Edits to a nanobody against a Citricoccus SIP domain-containing protein

The starting design was a 124-residue nanobody (VHH) modelled against a SIP domain-containing protein from Citricoccus, possibly a single domain of the full protein. All structures and outcomes here were computed, and none was checked by experiment. Numbering runs sequentially along each chain rather than by an antibody scheme.

Target: MSGASHFLFVGDHRDVELIARILATLPDTSYGQVFIEVPSDQCIVPIAAPQGMTVHWLLNSPQDAPAAPGDRALQALNAWAVEWMADHLTGHDLPYLMWVGCHGNLGVSERCRDLSAVNGELHLHHPHFH

Starting nanobody: QVQLQQSGGGLVQAGGSLRLSCAASGRTDDVFAAGWFRQAPGKEREFVGGILIHFGRTTYADSVRGRFTISRDDAKATVYLQMNSLKPEDTAVYYCATLSRVDLSTSPEDYEIWGQGTQVTVSS

Backbone model:
């Protein structure tokens, strides 16, 4: 695989271990963004990743407006899609490699379905819960 | 310690189709990429195509692009090679192989675990 690839990871605290394992095996030329929603700053842990990958922790504070697990991750996914996908492609091969967890959040699952339906060439993996 | 069990294959007339399967067992959560290779008599193994398991990104050798499709079934830990519009030059032993990293190398030497091989014969 030559050339750099643009990765997106979106998850919650339950996804941290798998995301970290995948990040540890990425080529050094990888770049992109990681968004991980956690219930508190005590859930933030060091994550090894290629220099071009930026890890963003999304905190749910007790002082915040009520949000279901994964709702901040969904907001990050939506914002990311507006920034990177709206102007990029009229063709088949979308350059993004996307992993989206947040198992059990219906809004996240619906967004992943919508993105995949509009862009049949999109490399997005959204693991199901049973 | 991942084991790969291949199935499918056989004899088919030119223009026909076959589907090969590669089922992983053992520590399958360590499989981050899978590749398909083929080896015709007297030739070296050559890359056919591959898939990044956690992303669904596929790539194909030019000789098979548009005719072969790689897919996966995560529940069964299985990767498939759908071969359409088969030609006599597709005749070979087909192998699946896996990597424990996010990479789709075209070099057989980089792959860590290999299936046993499946003969595909395309008659004219």
């Amino acid at each position: 695989m030559s050339g750099a690839s643009h990765f997106l990871f979106v998850g919650d605290h339950r996804d941290v271990e798998l995301i970290a394992r995948i990040l540890a095996t990425l080529p050094d030329t990888s770049y992109g963004q990681v968004f991980i929603e956690v219930p508190s700053d005590q859930c933030i842990v060091p994550i090894a990743a290629p220099q071009g990958m930026t890890v963003h922790w999304l905190l749910n504070s007790p002082q915040d407006a009520p949000a279901a697990p994964g709702d901040r991750a969904l907001q990050a996914l939506n914002a990311w899609a507006v920034e990177w996908m709206a102007d990029h492609l009229t063709g088949h091969d979308l350059p993004y490699l996307m992993w989206v967890g947040c198992h059990g959040n219906l809004g996240v699952s619906e967004r992943c379905r919508d993105l995949s339906a509009v862009n049949g060439e999109l490399h997005l993996h959204h693991p199901h819960f049973h | 310690q991942v084991q790969l069990q291949q199935s499918g294959g056989g004899l088919v007339q030119a223009g026909g189709s076959l589907r090969l399967s590669c089922a992983a067992s053992g520590r399958t959560d360590d499989v981050f990429a899978a590749g398909w290779f083929r080896q015709a008599p007297g030739k070296e193994r050559e890359f056919v195509g591959g898939i990044l398991i956690h992303f669904g990104r596929t790539t194909y050798a030019d000789s098979v692009r548009g005719r072969f499709t790689i897919s996966r079934d995560d529940a069964k830990a299985t990767v498939y090679l759908q071969m359409n519009s088969l030609k006599p030059e597709d005749t070979a032993v087909y192998y699946c192989a896996t990597l424990s990293r996010v990479d789709l190398s075209t070099s057989p030497e980089d792959y860590e675990i290999w299936g046993q091989g499946t003969q595909v014969t395309v008659s004219s």

The nanobody sat across a target helix and the neighboring strands. From CDR1, D29 and D30 formed salt bridges with target R21, and F32 lay against target R21 and T25. From CDR2, H54 touched target L18 and I22, F55 nestled among target F7, F9, I22, L97, M98 and W99, and R57 rested on target L97 and H123. CDR3 met the end of the helix through R101 and V102, while framework R72 and D74 hydrogen-bonded to target H125. This was the first parent sequence, meaning the best design so far, on which edits were made and against which they were judged.

The first design, L52F/V102P, gave a large predicted loss, and the model could not place it reliably. L52 had only grazed target L97, whereas V102 had packed on target F7 and L26 and hydrogen-bonded through its backbone to T25. Proline has no backbone NH to donate, which may have mattered, though the bulkier F52 could also have been responsible.

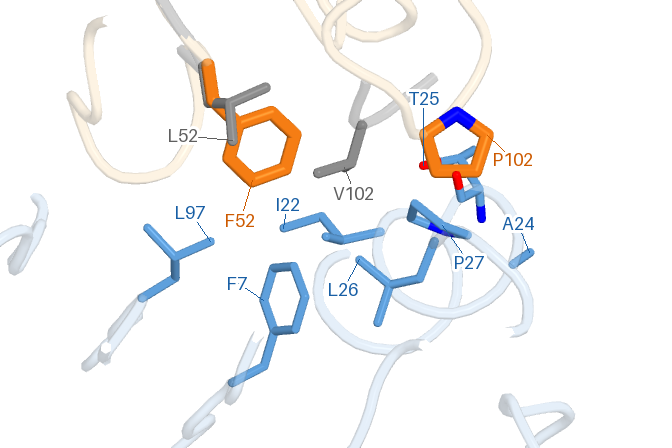
L52F/V102P laid onto the parent's pose near target F7, T25, L26 and L97, with old side chains gray, new ones orange and target residues blue. The close-ups each come from a single predicted structure, whose polar contacts are dashed; only those that persist from model to model count as bonds in the text.

With F32H/R57I, the predicted effect was strongly negative, and again no dependable pose emerged. Histidine offered a smaller, more polar ring where F32 had covered target R21 and T25. Isoleucine replaced a long, charged side chain beside target L97 and H123. Either change could have unsettled the interface.

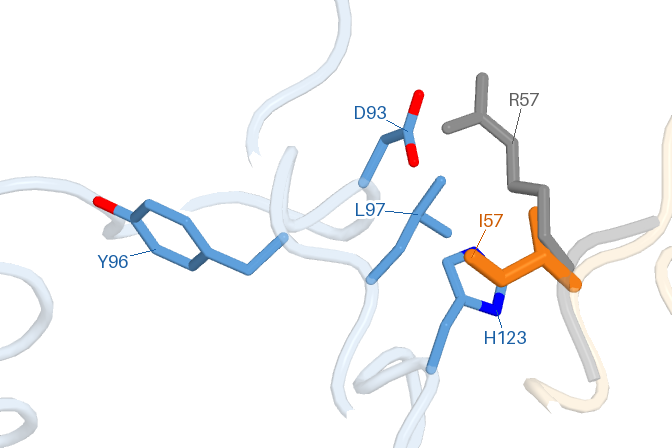
R57I superimposed on the parent's pose, beside target D93, L97 and H123.

D103T/L104R was less likely to bind, by the model. Both original CDR3 residues had merely brushed target M1. T103 found no stable partner, R104 just reached target S5, and R57 gained a hydrogen bond to target H123. These contacts did not explain the loss.

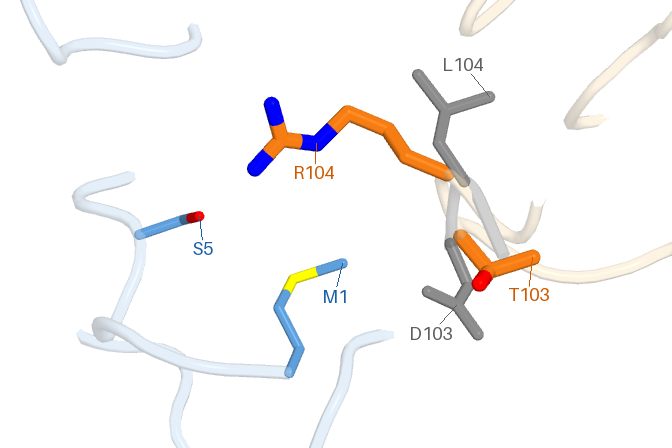
D103T/L104R with target M1 and S5.

D30R/F55Y was expected to reduce affinity sharply and had no trustworthy pose. D30R turned a salt-bridge partner of target R21 into a like charge, and F55Y added a hydroxyl to a ring surrounded by hydrophobic target residues. Repulsion and the cost of burying a polar group were both plausible causes.

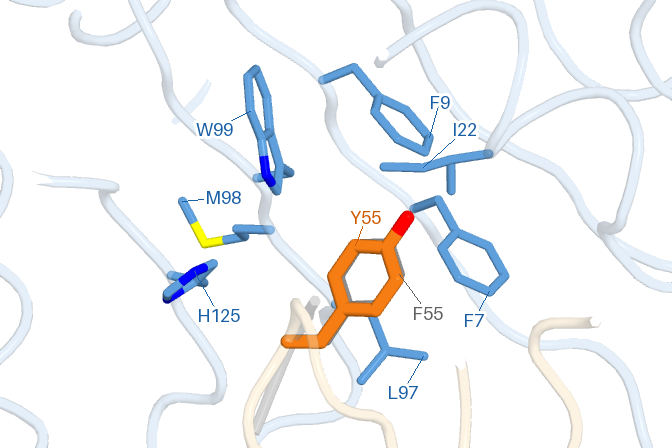
F55Y overlaid on the parent's pose among target F7, F9, I22, L97 and W99.

H54I/R57K left predicted binding about unchanged and was not kept. K57 preserved the packing on target L97 and H123 and added a salt bridge to target D93. I54 held target I22 but lost L18, and elsewhere F55 lost target I22 and D29 its backbone hydrogen bond to target R21. A better charge pairing may have been offset by poorer packing on the helix.

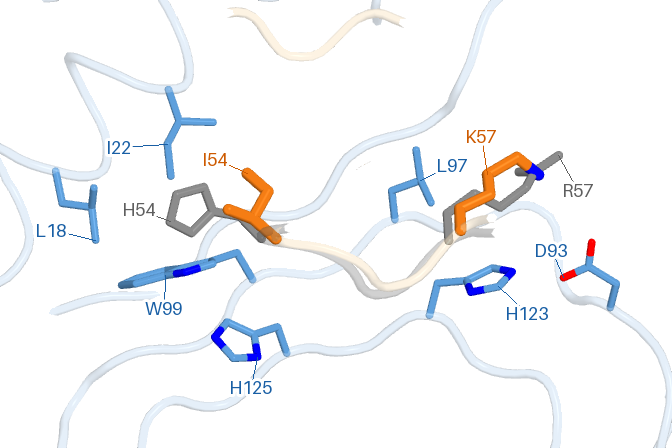
H54I/R57K with target L18, I22, D93, L97 and H123.

For D29I/D103T, the model gave a predicted loss. I29 still leaned on target R21, but the salt bridge and backbone hydrogen bond were gone, and the nanobody's R27 now lay near that same positive charge. This suggested that an acid suited position 29, although T103, again without a stable contact, may have contributed.

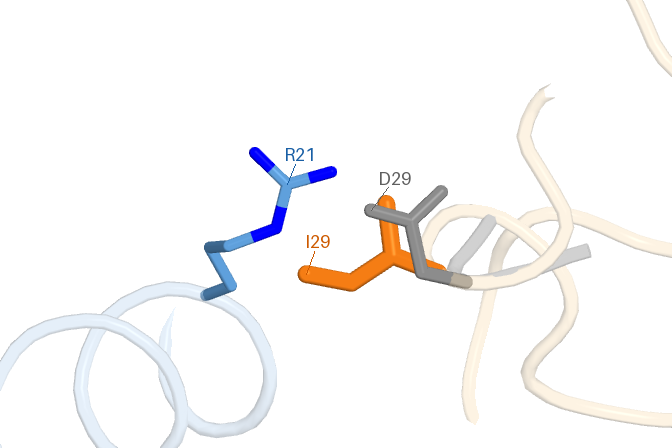
D29I beside target R21.

H54Y/V102S produced a predicted gain and became the parent sequence. Y54 kept target L18 and I22 and extended to W99, as a longer aromatic side chain could. S102 gave up valine's packing on target F7 and L26, but retained the backbone pairing with T25 and brought a hydroxyl suited to hydrogen bonding with that threonine. F55 now also reached target L26, and D103 settled on target P27. Neither edit was tested alone, so the credit belonged to the pair.

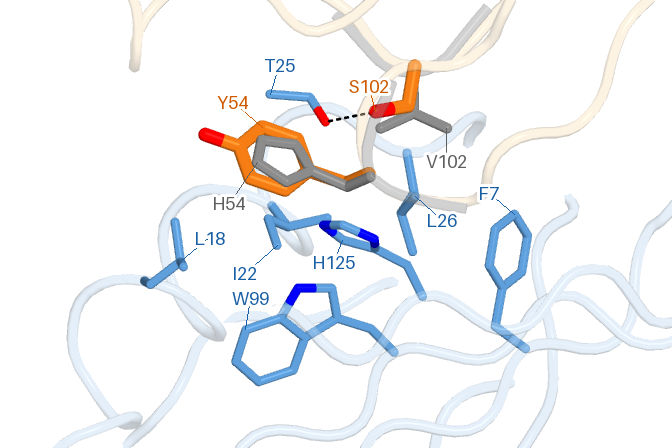
H54Y/V102S with target L18, I22, T25, L26 and W99.

I53V/R101S made no appreciable predicted difference, and the parent sequence stayed. Before and after, position 53 only skimmed target H125 and position 101 only skimmed target T25, consistent with both lying at the rim of the interface.

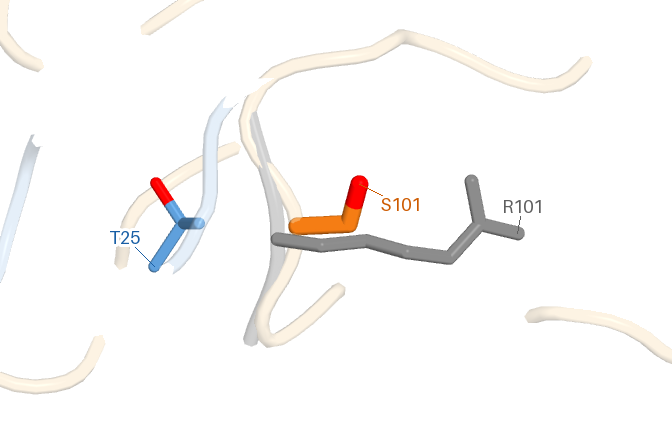
R101S next to target T25.

F32Q/F55H was far less likely to bind, by the model, which found no convincing placement for it. F32 had covered target R21, I22 and T25, and F55 had filled the hydrophobic pocket between helix and strands. Making both more polar probably removed much of the nonpolar packing at once.

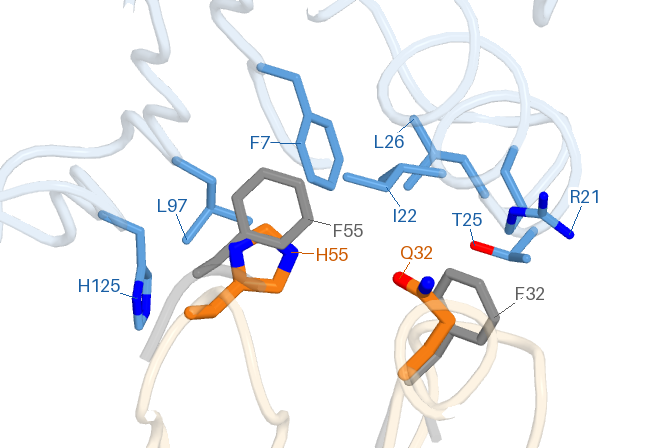
F32Q/F55H with target F7, R21, I22, T25, L26 and L97.

Y54W/R57V brought a large predicted loss. W54 touched target L18, I22 and W99, just as tyrosine had, and V57 still packed on target L97 and H123. The contacts gave no clear cause, though the larger ring and the missing positive charge were both candidates.

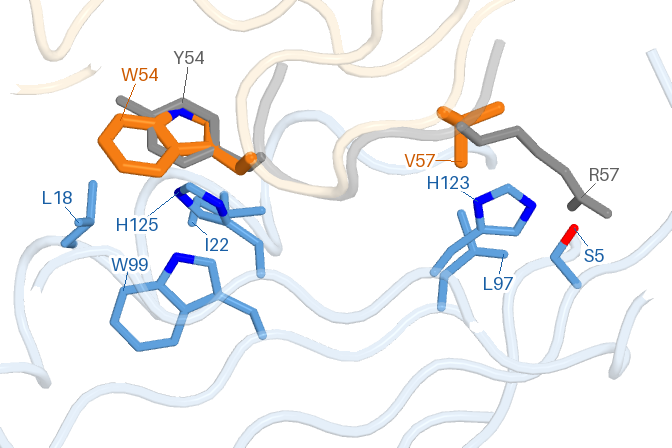
Y54W/R57V with target L18, I22, L97, W99 and H123.

The predicted effect of Y54W/R57L was also negative, but less severe, with the same target partners at both positions. Since this design differed from the previous one only at 57, leucine was evidently better tolerated there than valine, perhaps because it better mimicked the long stem of arginine. How much of the remaining loss came from W54 was unresolved.

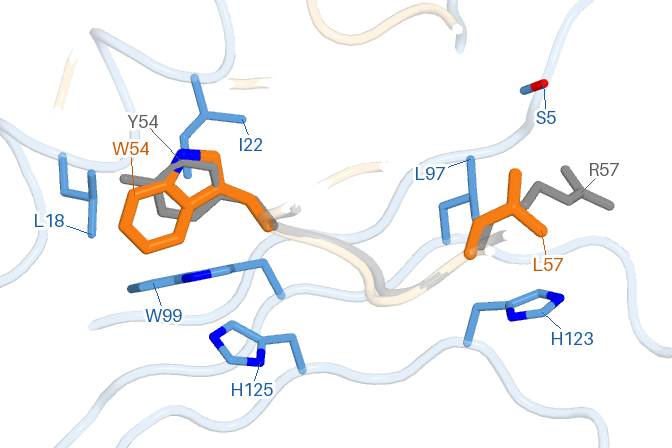
Y54W/R57L with target L18, I22, L97, W99 and H123.

G56N was expected to enhance affinity and was carried into the parent sequence. Glycine had scarcely touched target H123, while asparagine hydrogen-bonded to the backbone of target L124 and packed on H125. As the only edit, it accounted for the gain, probably by offering an amide to an exposed stretch of target backbone.

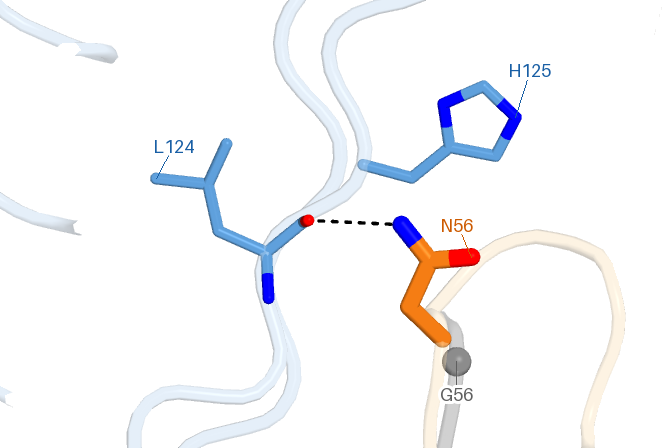
G56N beside target L124 and H125.

D29F/Y54V came out as a predicted loss. F29 packed on target L18 and R21 but, like isoleucine earlier, surrendered the salt bridge and backbone hydrogen bond to R21. The short V54 reached target I22 but no longer L18 or W99. N56 also lost its bond to target L124, and the bonding between S102 and target T25 shifted. The new ring at 29 apparently could not compensate.

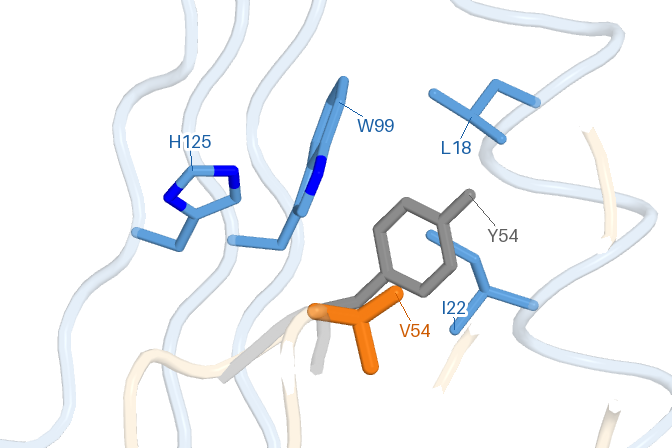
Y54V with target L18, I22 and W99.

R57K/D103Q was more likely to bind, by the model, and replaced the parent sequence. As in H54I/R57K, lysine formed a salt bridge with target D93 that arginine had not, while still lying on target L97 and H123. This time tyrosine occupied position 54. Q103 packed on target P27 as aspartate had. The salt bridge was the visible difference, but removing the charge at 103 may also have helped.

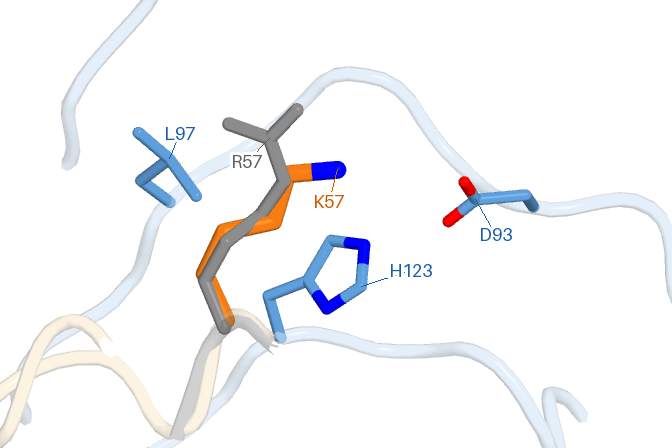
R57K with target D93, L97 and H123.

I53S/R101N led to a large predicted loss. Both positions stayed on the fringe, near target H125 and T25 respectively, and the only contact lost was the packing of D29 on target R21. That hardly explained the size of the drop. Since I53V/R101S had been tolerated, one possibility was that a nonpolar residue at 53 supported the shape of CDR2.

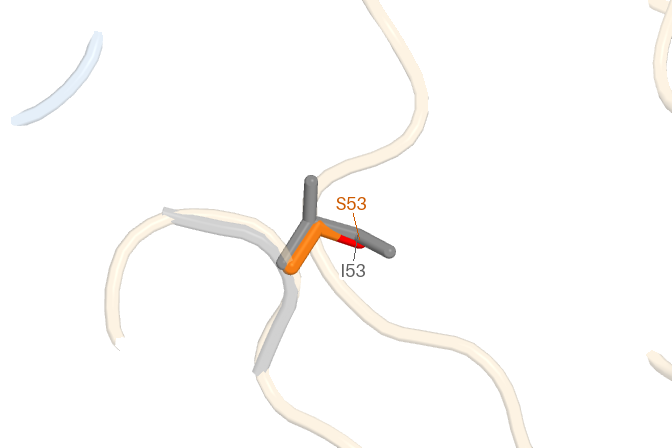
I53S, with no target residue near enough to be drawn.

F32R/S102T was expected to reduce affinity greatly. R32 hydrogen-bonded to target T25 and the backbone of R21, but it lost I22 and put a positive charge next to R21. T102 kept the hydrogen bonds to target T25 and packed on F7 and L26. Elsewhere, D29 lost its packing and backbone bond with target R21, and F55 lost target L26. Repulsion at 32 seemed the likelier cause, although threonine was not tested separately.

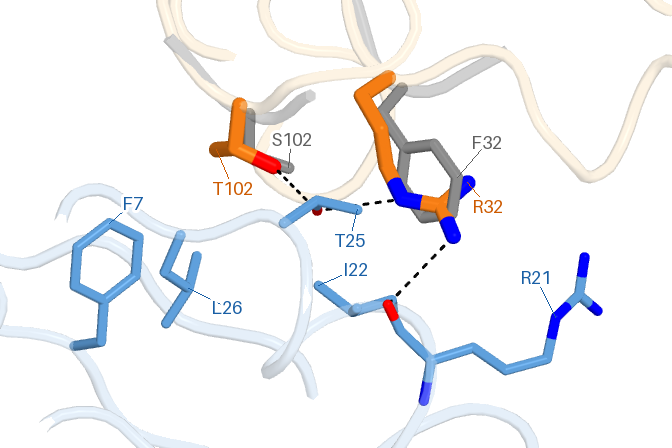
F32R/S102T with target F7, R21, I22, T25 and L26.

The best design overall carried H54Y, G56N, R57K, V102S and D103Q. It showed a large predicted gain over the start, and its interface was modelled with confidence.

Final nanobody: QVQLQQSGGGLVQAGGSLRLSCAASGRTDDVFAAGWFRQAPGKEREFVGGILIYFNKTTYADSVRGRFTISRDDAKATVYLQMNSLKPEDTAVYYCATLSRSQLSTSPEDYEIWGQGTQVTVSS

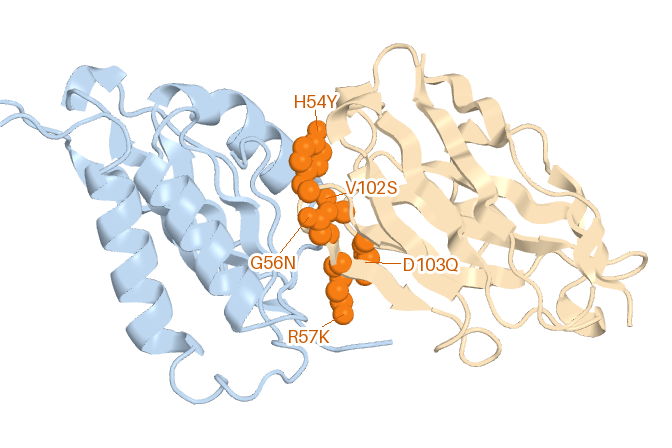
The final complex, with the target pale blue, the nanobody pale orange and side chains that differ from the start as orange spheres.

Overall, the predictions favored a nonpolar center with well-matched polar groups around it. At the center, nanobody F55 filled the pocket of target F7, F9, I22, L26, L97, M98 and W99, F32 covered the target helix, and Y54 spanned target L18, I22 and W99. Around them, the model preferred an acid at 29 facing target R21, asparagine at 56 for the backbone of target L124, lysine at 57 for target D93, and serine at 102 for target T25, with Q103 resting on target P27. Only G56N was tested alone, so the other preferences were inferred from paired edits. On that evidence, the predictions argued against polar replacements for either phenylalanine, positive charge near target R21, hydrophobic residues at 29 or 57, proline at 102, and assuming that a residue with little target contact is free to change.